# Nanobody design review: DUF2087 domain-containing protein

The target is a DUF2087 domain-containing protein from Eubacteriales.

Target sequence: MDLKSELRNYLDDEGRLKLYPSKKKYKILSLMFFASKFEKGVSYTEKEVNEILDKAHTFNDRCLIRRELFNKGFLGRLDDCSKYWLEEKQPELNDFKLD

Starting nanobody, numbered sequentially rather than by an antibody scheme: QVQLVETGGGLVQAGGSLRLSCAASGRSISKLNVAWFRQAPGTEREFVALIFESDRTLYADSVKGRFVISRDNDKNMAYLQMNSLKSEDTAIYYCGAIEMIDPSEIYKASGYKYWGQGTQVTVSS

Co-folded model of the target and the binder:
């Protein structure tokens, strides 16, 4: 599965996501794209998460992306949001109802 | 508790090669970030290489292209293959590890929780 090919209409020439898709399939693929920017076994502060997201998209909505990554199970976090990490078992398209 | 033991140090001529080994016990190395640091007399421990839990690697600029970090999860071992050795590579080499590394601490010895006793590498002219 090639995320760049699937997201080609949503990426700019520098490989950054230009908009957050409205269709659920492409929302999930976009979150998979953002999750790919994180390293397993690394504990991130919220500022560090924001910096990674800011480099990966152009529509200035890091808070939406960060919340979606957590809510859909790509990132874990402490209750006070002081630390984030890439969840060991990453969600796949088949884990979501796509209608 | 994780215990780490380094082996493979020794005396080698400049231009030569050595392979250091880091045996882990108490926890699977597949769940750890593993790094090599080195310390020459009168200096602090210096970052050499890191292998993330994901197997992605990072190297200090001074060793890039000459050293290769790797691991073997079945044997619970990490390795540092050192090629094209120079006299300035002479140091005690330490294997360090931690379950979850902070990005700001990657290059610092304080970022790692478990340590071996070190193995001496001496590179002669």
């Amino acid at each position: 599965m090639d995320l760049k090919s699937e997201l080609r209409n949503y990426l700019d020439d520098e490989g950054r996501l230009k908009l957050y898709p409205s269709k659920k399939k492409y929302k999930i693929l976009s979150l998979m794209f953002f999750a790919s920017k994180f390293e397993k076994g690394v504990s991130y502060t919220e500022k560090e998460v924001n910096e990674i997201l800011d480099k990966a998209h152009t529509f200035n909505d890091r808070c939406l992306i960060r919340r979606e990554l957590f809510n859909k199970g790509f990132l874990g976090r402490l209750d006070d949001c002081s630390k984030y990490w890439l969840e060991e078992k990453q969600p796949e398209l088949n884990d979501f109802k796509l209608d | 508790q994780v215990q780490l033991v380094e082996t493979g140090g020794g005396l080698v001529q400049a231009g030569g090669s050595l392979r250091l080994s880091c045996a882990a016990s108490g926890r699977s190395i597949s769940k750890l970030n593993v790094a090599w640091f080195r310390q020459a007399p009168g200096t602090e421990r210096e970052f050499v290489a890191l292998i993330f839990e994901s197997d992605r690697t990072l190297y200090a600029d001074s060793v890039k292209g000459r050293f290769v970090i790797s691991r073997d999860n079945d044997k619970n071992m990490a390795y540092l293959q050192m090629n094209s050795l120079k006299s300035e590579d002479t140091a005690i080499y330490y294997c360090g590890a931690i379950e979850m590394i902070d990005p700001s601490e990657i290059y610092k010895a304080s970022g790692y929780k478990y340590w071996g006793q070190g193995t001496q590498v001496t590179v002669s002219s």

All structures and outcomes here are computed predictions, not measurements, and real binding may differ.

## Round 1: p.Arg56Lys

In the starting design, which is the first reference, binder Arg56 in CDR2 lies against target Glu39 and forms a salt bridge with it. With p.Arg56Lys in place, predicted binding is weaker than for the reference. The variant has no reliable placement on the target. Lysine keeps the charge, so arginine's reach or its flat guanidinium group may matter.

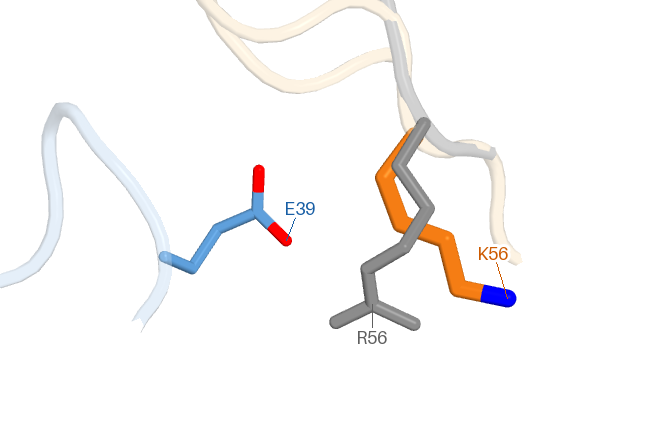
The p.Arg56Lys substitution near target Glu39, overlaid on the reference pose, with the old side chain gray, the new one orange and target residues blue. In every panel, a dashed line is a polar contact in that particular model; a bond that most other predictions lack is treated as absent in the text.

## Round 2: p.Ser54Glu

Binder Ser54, also in CDR2, hydrogen-bonds to target Glu39. If p.Ser54Glu is made, binding is expected to be poorer. No convincing complex emerges, plausibly because a small hydrogen-bond donor gives way to a carboxylate that repels the target's glutamate.

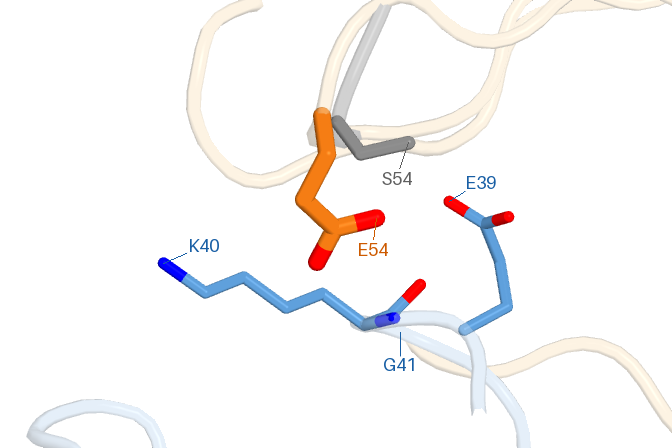
The p.Ser54Glu substitution on the reference pose, with target Glu39, Lys40 and Gly41.

## Round 3: p.Ile101Phe/p.Asp102Ser

In CDR3, binder Ile101 makes backbone hydrogen bonds with target Gly41 and Ser43 and rests on target Val42. Binder Asp102 forms a salt bridge with target Lys83. The pair of substitutions seems to hurt predicted binding, and the binding mode becomes uncertain. A bulky ring might disturb the backbone pairing, but its effect cannot be separated from the serine's.

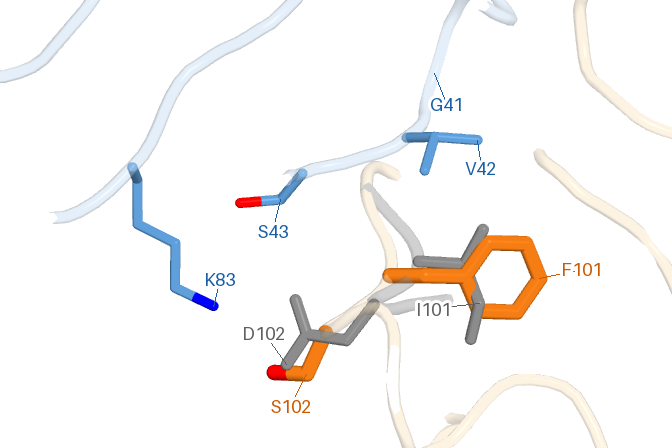
The p.Ile101Phe/p.Asp102Ser pair on the reference pose, with target Gly41, Val42, Ser43 and Lys83.

## Round 4: p.Phe52Tyr/p.Pro103Tyr

Binder Phe52 in CDR2 covers target Glu39 and Val42, while binder Pro103 in CDR3 sits against target Val42, Tyr44 and Glu48. The computed consequence of the two tyrosines is a loss in complex formation. Their contacts are unresolved. Either an added hydroxyl at 52 or a much larger side chain at 103 could crowd the surface around target Val42.

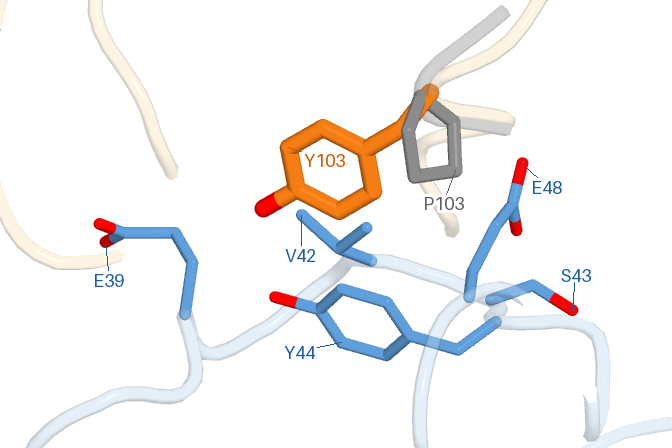
The p.Pro103Tyr substitution on the reference pose, with target Val42, Tyr44 and Glu48.

## Round 5: p.Phe52Lys/p.Glu53Thr/p.Ile101Tyr

Binder Phe52 contacts target Glu39 and Val42, and its neighbor Glu53 sits near the like-charged target Glu88. Binder Ile101 pairs with the target backbone. With all three substitutions in place, modelled binding is weaker than for the reference, and no dependable arrangement appears. Losing the aromatic contact or enlarging position 101 may outweigh any relief of charge repulsion.

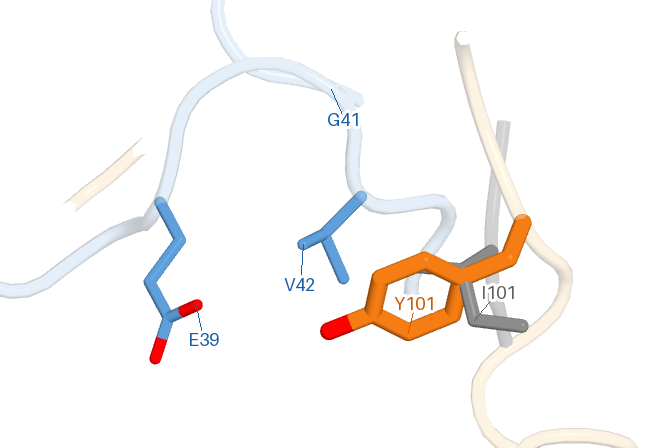
The p.Ile101Tyr substitution with target Glu39, Gly41 and Val42.

## Round 6: p.Asn33His/p.Met100Asn

Binder Asn33 in CDR1 hydrogen-bonds to the backbone of target Gly41. Binder Met100 in CDR3 stretches across target Gly41, Val42, Ser43 and Trp85. If both are replaced, binding is predicted to be poorer. The variant cannot be placed with confidence. A short, polar asparagine probably covers this surface less well than methionine, although the histidine may contribute too.

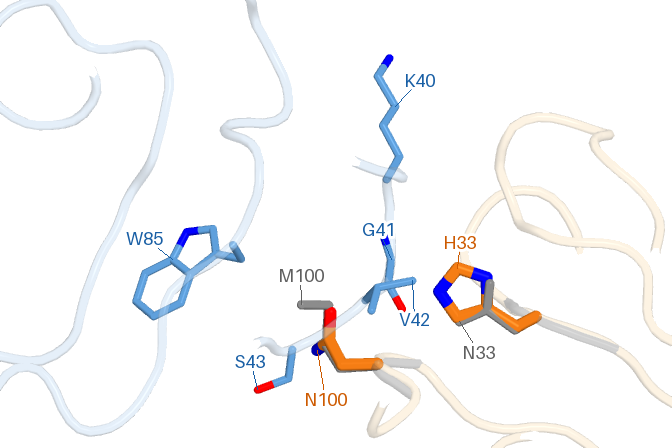
The p.Asn33His/p.Met100Asn pair on the reference pose, with target Gly41, Val42, Ser43 and Trp85.

## Round 7: p.Ser54Asp

Aspartate replaces binder Ser54, a hydrogen-bond partner of target Glu39. This substitution seems to hurt computed binding, leaving no trustworthy geometry. Both acids fare poorly here despite their different lengths, which points to negative charge beside target Glu39 as the problem.

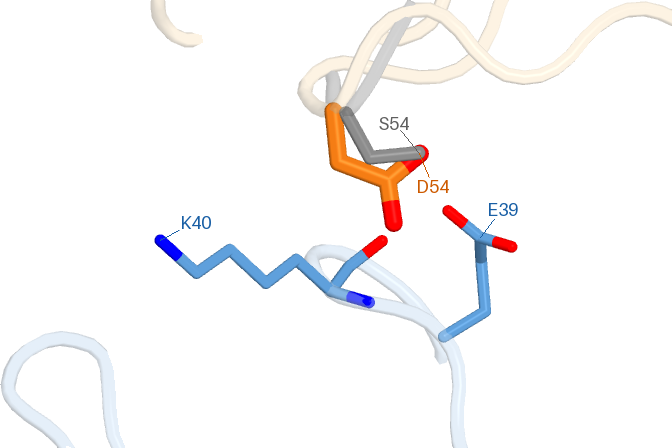
The p.Ser54Asp substitution on the reference pose, with target Glu39 and Lys40.

## Round 8: p.Asp102Pro

Proline replaces binder Asp102, the CDR3 residue salt-bridged to target Lys83. The predicted consequence for complex formation is a gain, and this variant becomes the reference.

Binder Pro102 only grazes target Ser43, the salt bridge is gone, and binder Ile101 no longer rests on target Val42. The contacts therefore do not explain the gain. Proline restricts backbone rotation and may hold CDR3 in a shape suited to pairing with the target.

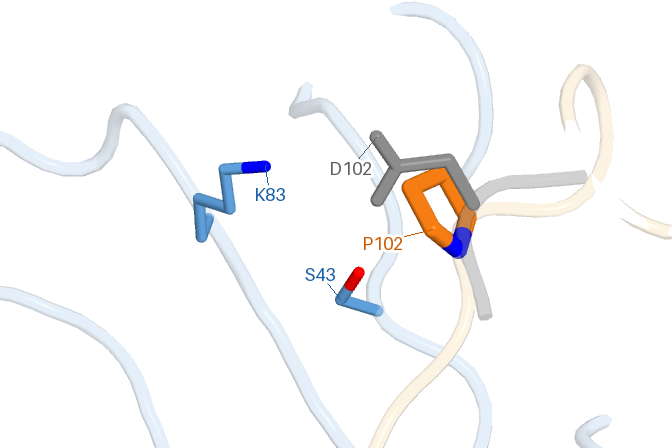
The p.Asp102Pro substitution with target Ser43 and Lys83.

## Round 9: p.Arg56Gln/p.Glu99Asp

Binder Arg56 forms a salt bridge with target Glu39, while binder Glu99 in CDR3 just brushes target Gly41. With p.Arg56Gln/p.Glu99Asp in place, predicted binding is weaker than for the reference. Binder Gln56 lies against target Glu39 without a charge to pair with it, and binder Asp99 keeps the marginal contact. The missing salt bridge is the likelier cause, though it is not isolated here.

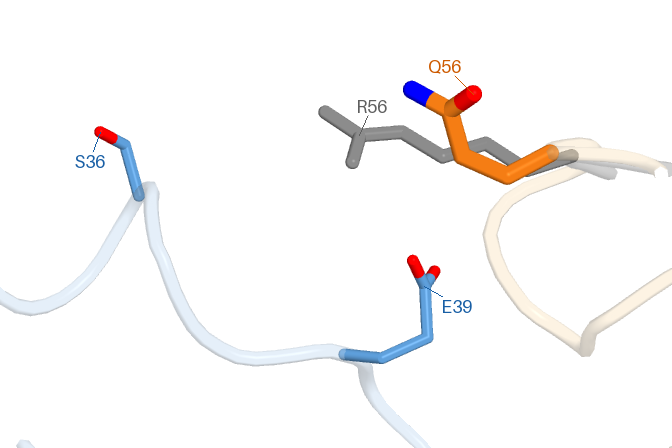
The p.Arg56Gln substitution with target Ser36 and Glu39.

## Round 10: p.Asn33Asp/p.Phe52Val

Binder Asn33 touches target Gly41 and hydrogen-bonds to its backbone, and binder Phe52 covers target Glu39 and Val42. If these substitutions are made, binding is expected to be far poorer. No credible complex results. Valine offers less packing surface than phenylalanine, and aspartate puts a charge in place of an amide donor, so either could be responsible.

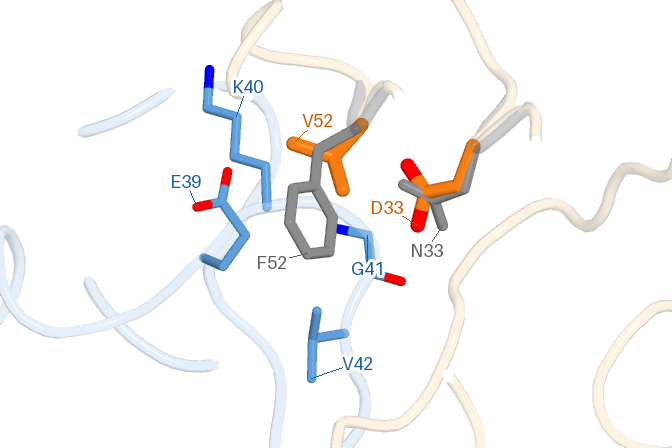
The p.Asn33Asp/p.Phe52Val pair on the reference pose, with target Glu39, Lys40, Gly41 and Val42.

## Round 11: p.Glu53Ala/p.Pro102Leu

Binder Glu53 lies near target Glu88, and binder Pro102 scarcely reaches target Ser43. This pair of substitutions seems to hurt modelled binding badly, and the new contacts are uncertain. Removing a like charge should be harmless electrostatically, so suspicion falls on losing proline's rigidity, although neither substitution is tested alone.

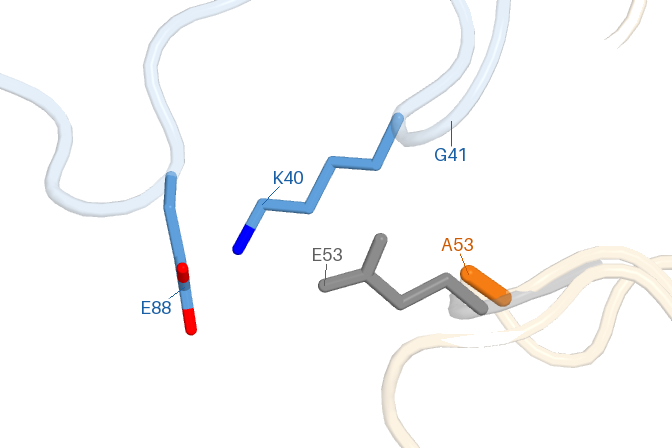
The p.Glu53Ala substitution with target Lys40, Gly41 and Glu88.

## Round 12: p.Glu53Ser/p.Arg56Asn/p.Ile101Asp

Binder Glu53 is close to target Glu88, binder Arg56 pairs with target Glu39, and binder Ile101 bonds to the backbone of target Gly41 and Ser43. The computed consequence of replacing all three is a large loss in complex formation. The binder finds no well-defined position. Asparagine cannot keep the salt bridge, and a carboxylate beside the paired backbones may be costly to strip of water.

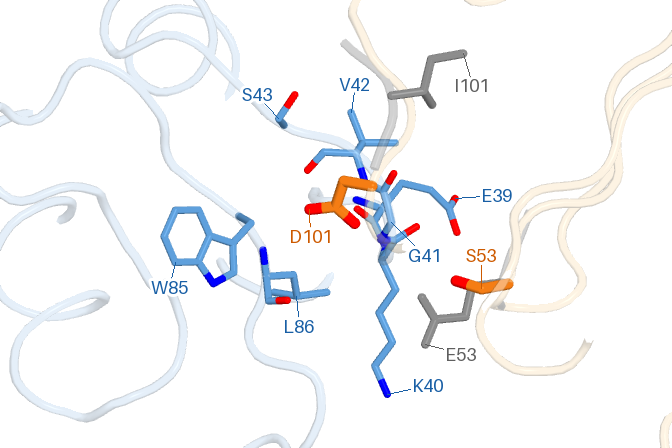
The p.Glu53Ser/p.Ile101Asp substitutions on the reference pose, with target Glu39 through Ser43, Trp85 and Leu86.

## Round 13: p.Asn33Ser/p.Glu53Leu

Binder Asn33 hydrogen-bonds to target Gly41, and binder Glu53 holds a negative charge near target Glu88. With p.Asn33Ser/p.Glu53Leu in place, predicted binding is stronger than for the reference, and both are carried forward.

Binder Ser33 loses the hydrogen bond and only skims target Gly41, while binder Leu53 settles against target Lys40 and Gly41. New packing and less repulsion plausibly outweigh the lost bond. Earlier variants that remove this acid fare worse, but they put smaller residues at 53 and also alter CDR3.

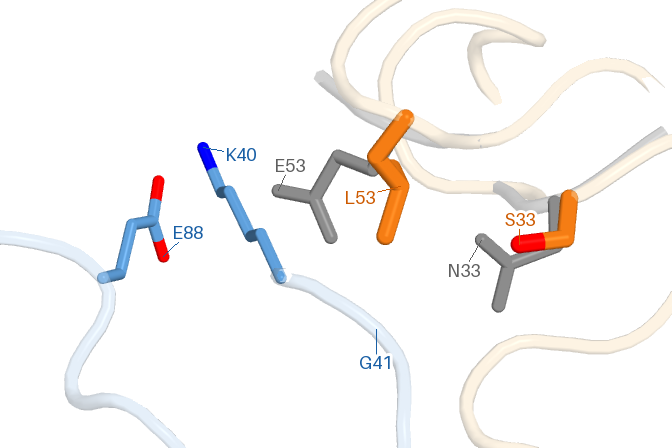
The p.Asn33Ser/p.Glu53Leu pair with target Lys40, Gly41 and Glu88.

## Round 14: p.Ser33Glu/p.Ser104Lys

Binder Ser33 lightly touches target Gly41, and binder Ser104 in CDR3 has no consistent target contact. If both substitutions are made, binding is predicted to be far poorer. The complex is too uncertain to show why. As in round 10, an acid at 33 may sit badly against the target backbone, but the lysine could also be at fault.

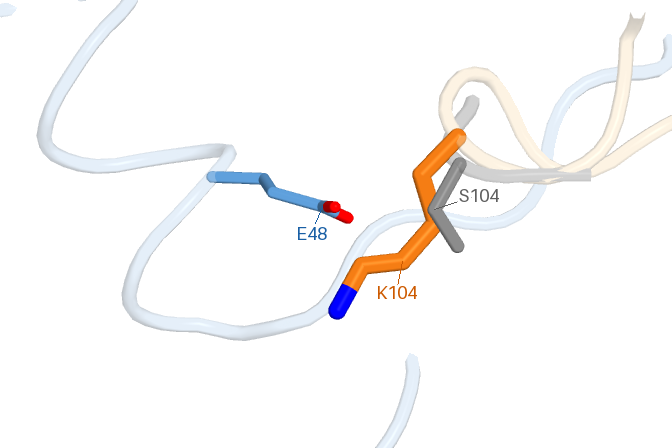
The p.Ser104Lys substitution on the reference pose, with target Glu48.

## Round 15: p.Pro103Leu

Binder Pro103 sits against target Val42, Tyr44 and Glu48. Replacing it with leucine seems to help predicted binding greatly, and the variant becomes the reference.

Binder Leu103 keeps those contacts and adds a backbone hydrogen bond with target Ser43, while binder Ile101 regains its contact with target Val42. Unlike proline, leucine has a backbone NH to donate, which probably extends the pairing between the chains. The tyrosine of round 4 has one too, so its bulk or the accompanying p.Phe52Tyr may mask that benefit.

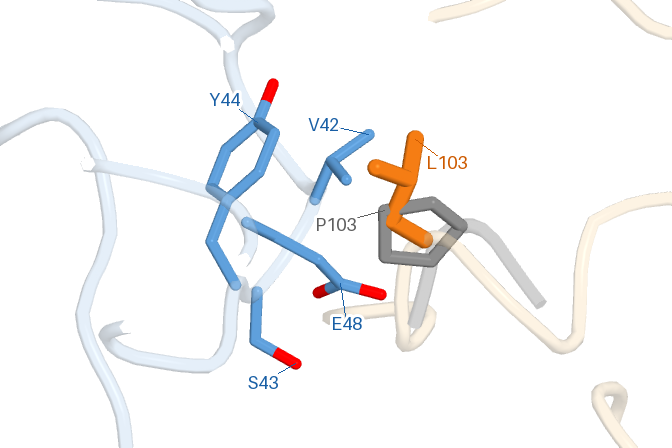
The p.Pro103Leu substitution with target Val42, Ser43, Tyr44 and Glu48.

## Round 16: p.Ser33Ile/p.Leu53Arg/p.Thr57Ala

Binder Ser33 skims target Gly41, binder Leu53 lies on target Lys40 and Gly41, and binder Thr57 in CDR2 makes no lasting contact. The modelled consequence for complex formation is a gain, and all three substitutions enter the reference.

Binder Ile33 fits against target Gly41. Binder Arg53 still leans on target Lys40 and adds a salt bridge with target Glu88, while binder Ala57 remains unengaged. Binder Met100 and Ile101 lose their packing against target Trp85 and Val42, respectively. Complementary charge at 53 and closer packing at 33 may more than compensate, though their shares are unknown.

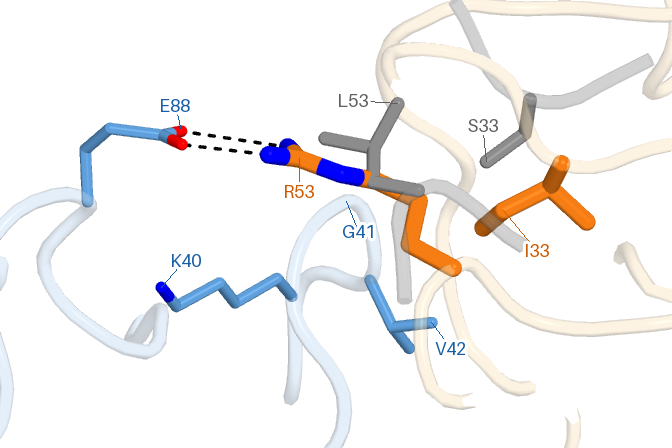
The p.Ser33Ile/p.Leu53Arg substitutions with target Lys40, Gly41, Val42 and Glu88.

## Round 17: p.Lys31Pro

Binder Lys31 in CDR1 forms a salt bridge with target Glu88. With p.Lys31Pro in place, predicted binding is about the same as for the reference, which keeps its lysine. The proline makes no stable target contact. The bridge may be dispensable because binder Arg53 also pairs with that glutamate.

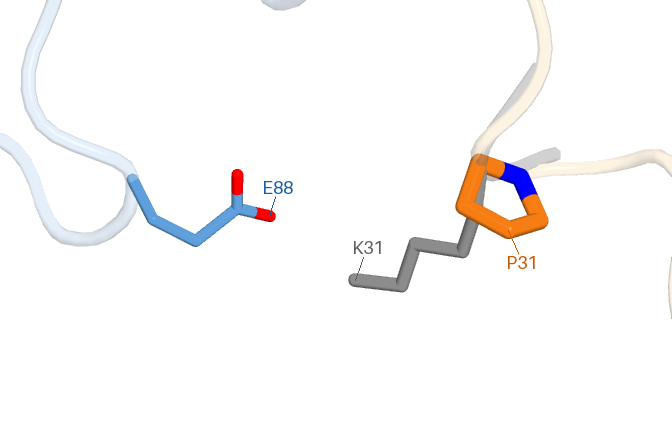
The p.Lys31Pro substitution with target Glu88.

## Round 18: p.Ser104Asn

Binder Ser104 now just reaches target Glu48. If p.Ser104Asn is made, binding is expected to be comparable, and the reference is unchanged. Asparagine makes the same glancing contact, suggesting a peripheral position that accepts either small, neutral polar residue.

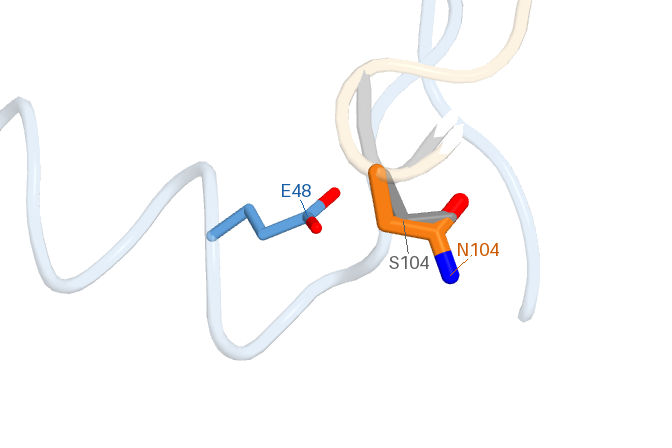
The p.Ser104Asn substitution with target Glu48.

## The resulting design and the target's preferences

The best design overall is the round 16 variant, predicted to bind far better than the starting nanobody. It carries p.Asn33Ile/p.Glu53Arg/p.Thr57Ala/p.Asp102Pro/p.Pro103Leu.

Final sequence: QVQLVETGGGLVQAGGSLRLSCAASGRSISKLIVAWFRQAPGTEREFVALIFRSDRALYADSVKGRFVISRDNDKNMAYLQMNSLKSEDTAIYYCGAIEMIPLSEIYKASGYKYWGQGTQVTVSS

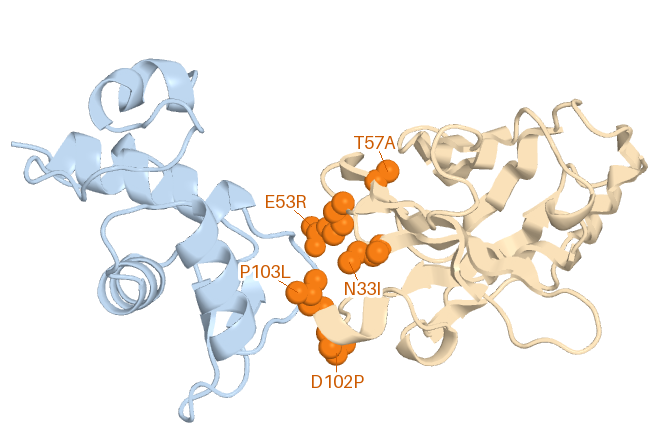
The whole final complex, with the target pale blue, the binder pale orange and side chains that differ from the start as orange spheres.

The predictions favor a CDR3 that pairs its backbone with target Gly41 and Ser43 through binder positions 101 and 103. The clearest evidence, from single substitutions, supports proline at 102 and leucine at 103, where an aliphatic side chain meets target Val42, Tyr44 and Glu48. Hydrophobic binder residues Ile33, Phe52 and Met100 cover the same target loop, although these positions and 101 are only ever changed in combination.

Around this core, the predictions favor positive or hydrogen-bonding partners for the target's acids: binder Ser54 and Arg56 for target Glu39, and binder Arg53 for target Glu88. Binder positions 31 and 104 allow some variation. The predictions argue against acids at 54 and against replacing binder Arg56, even with lysine. With less certainty, they also disfavor acids at 33, aromatic or acidic residues at 101, and giving up binder Phe52 or Met100.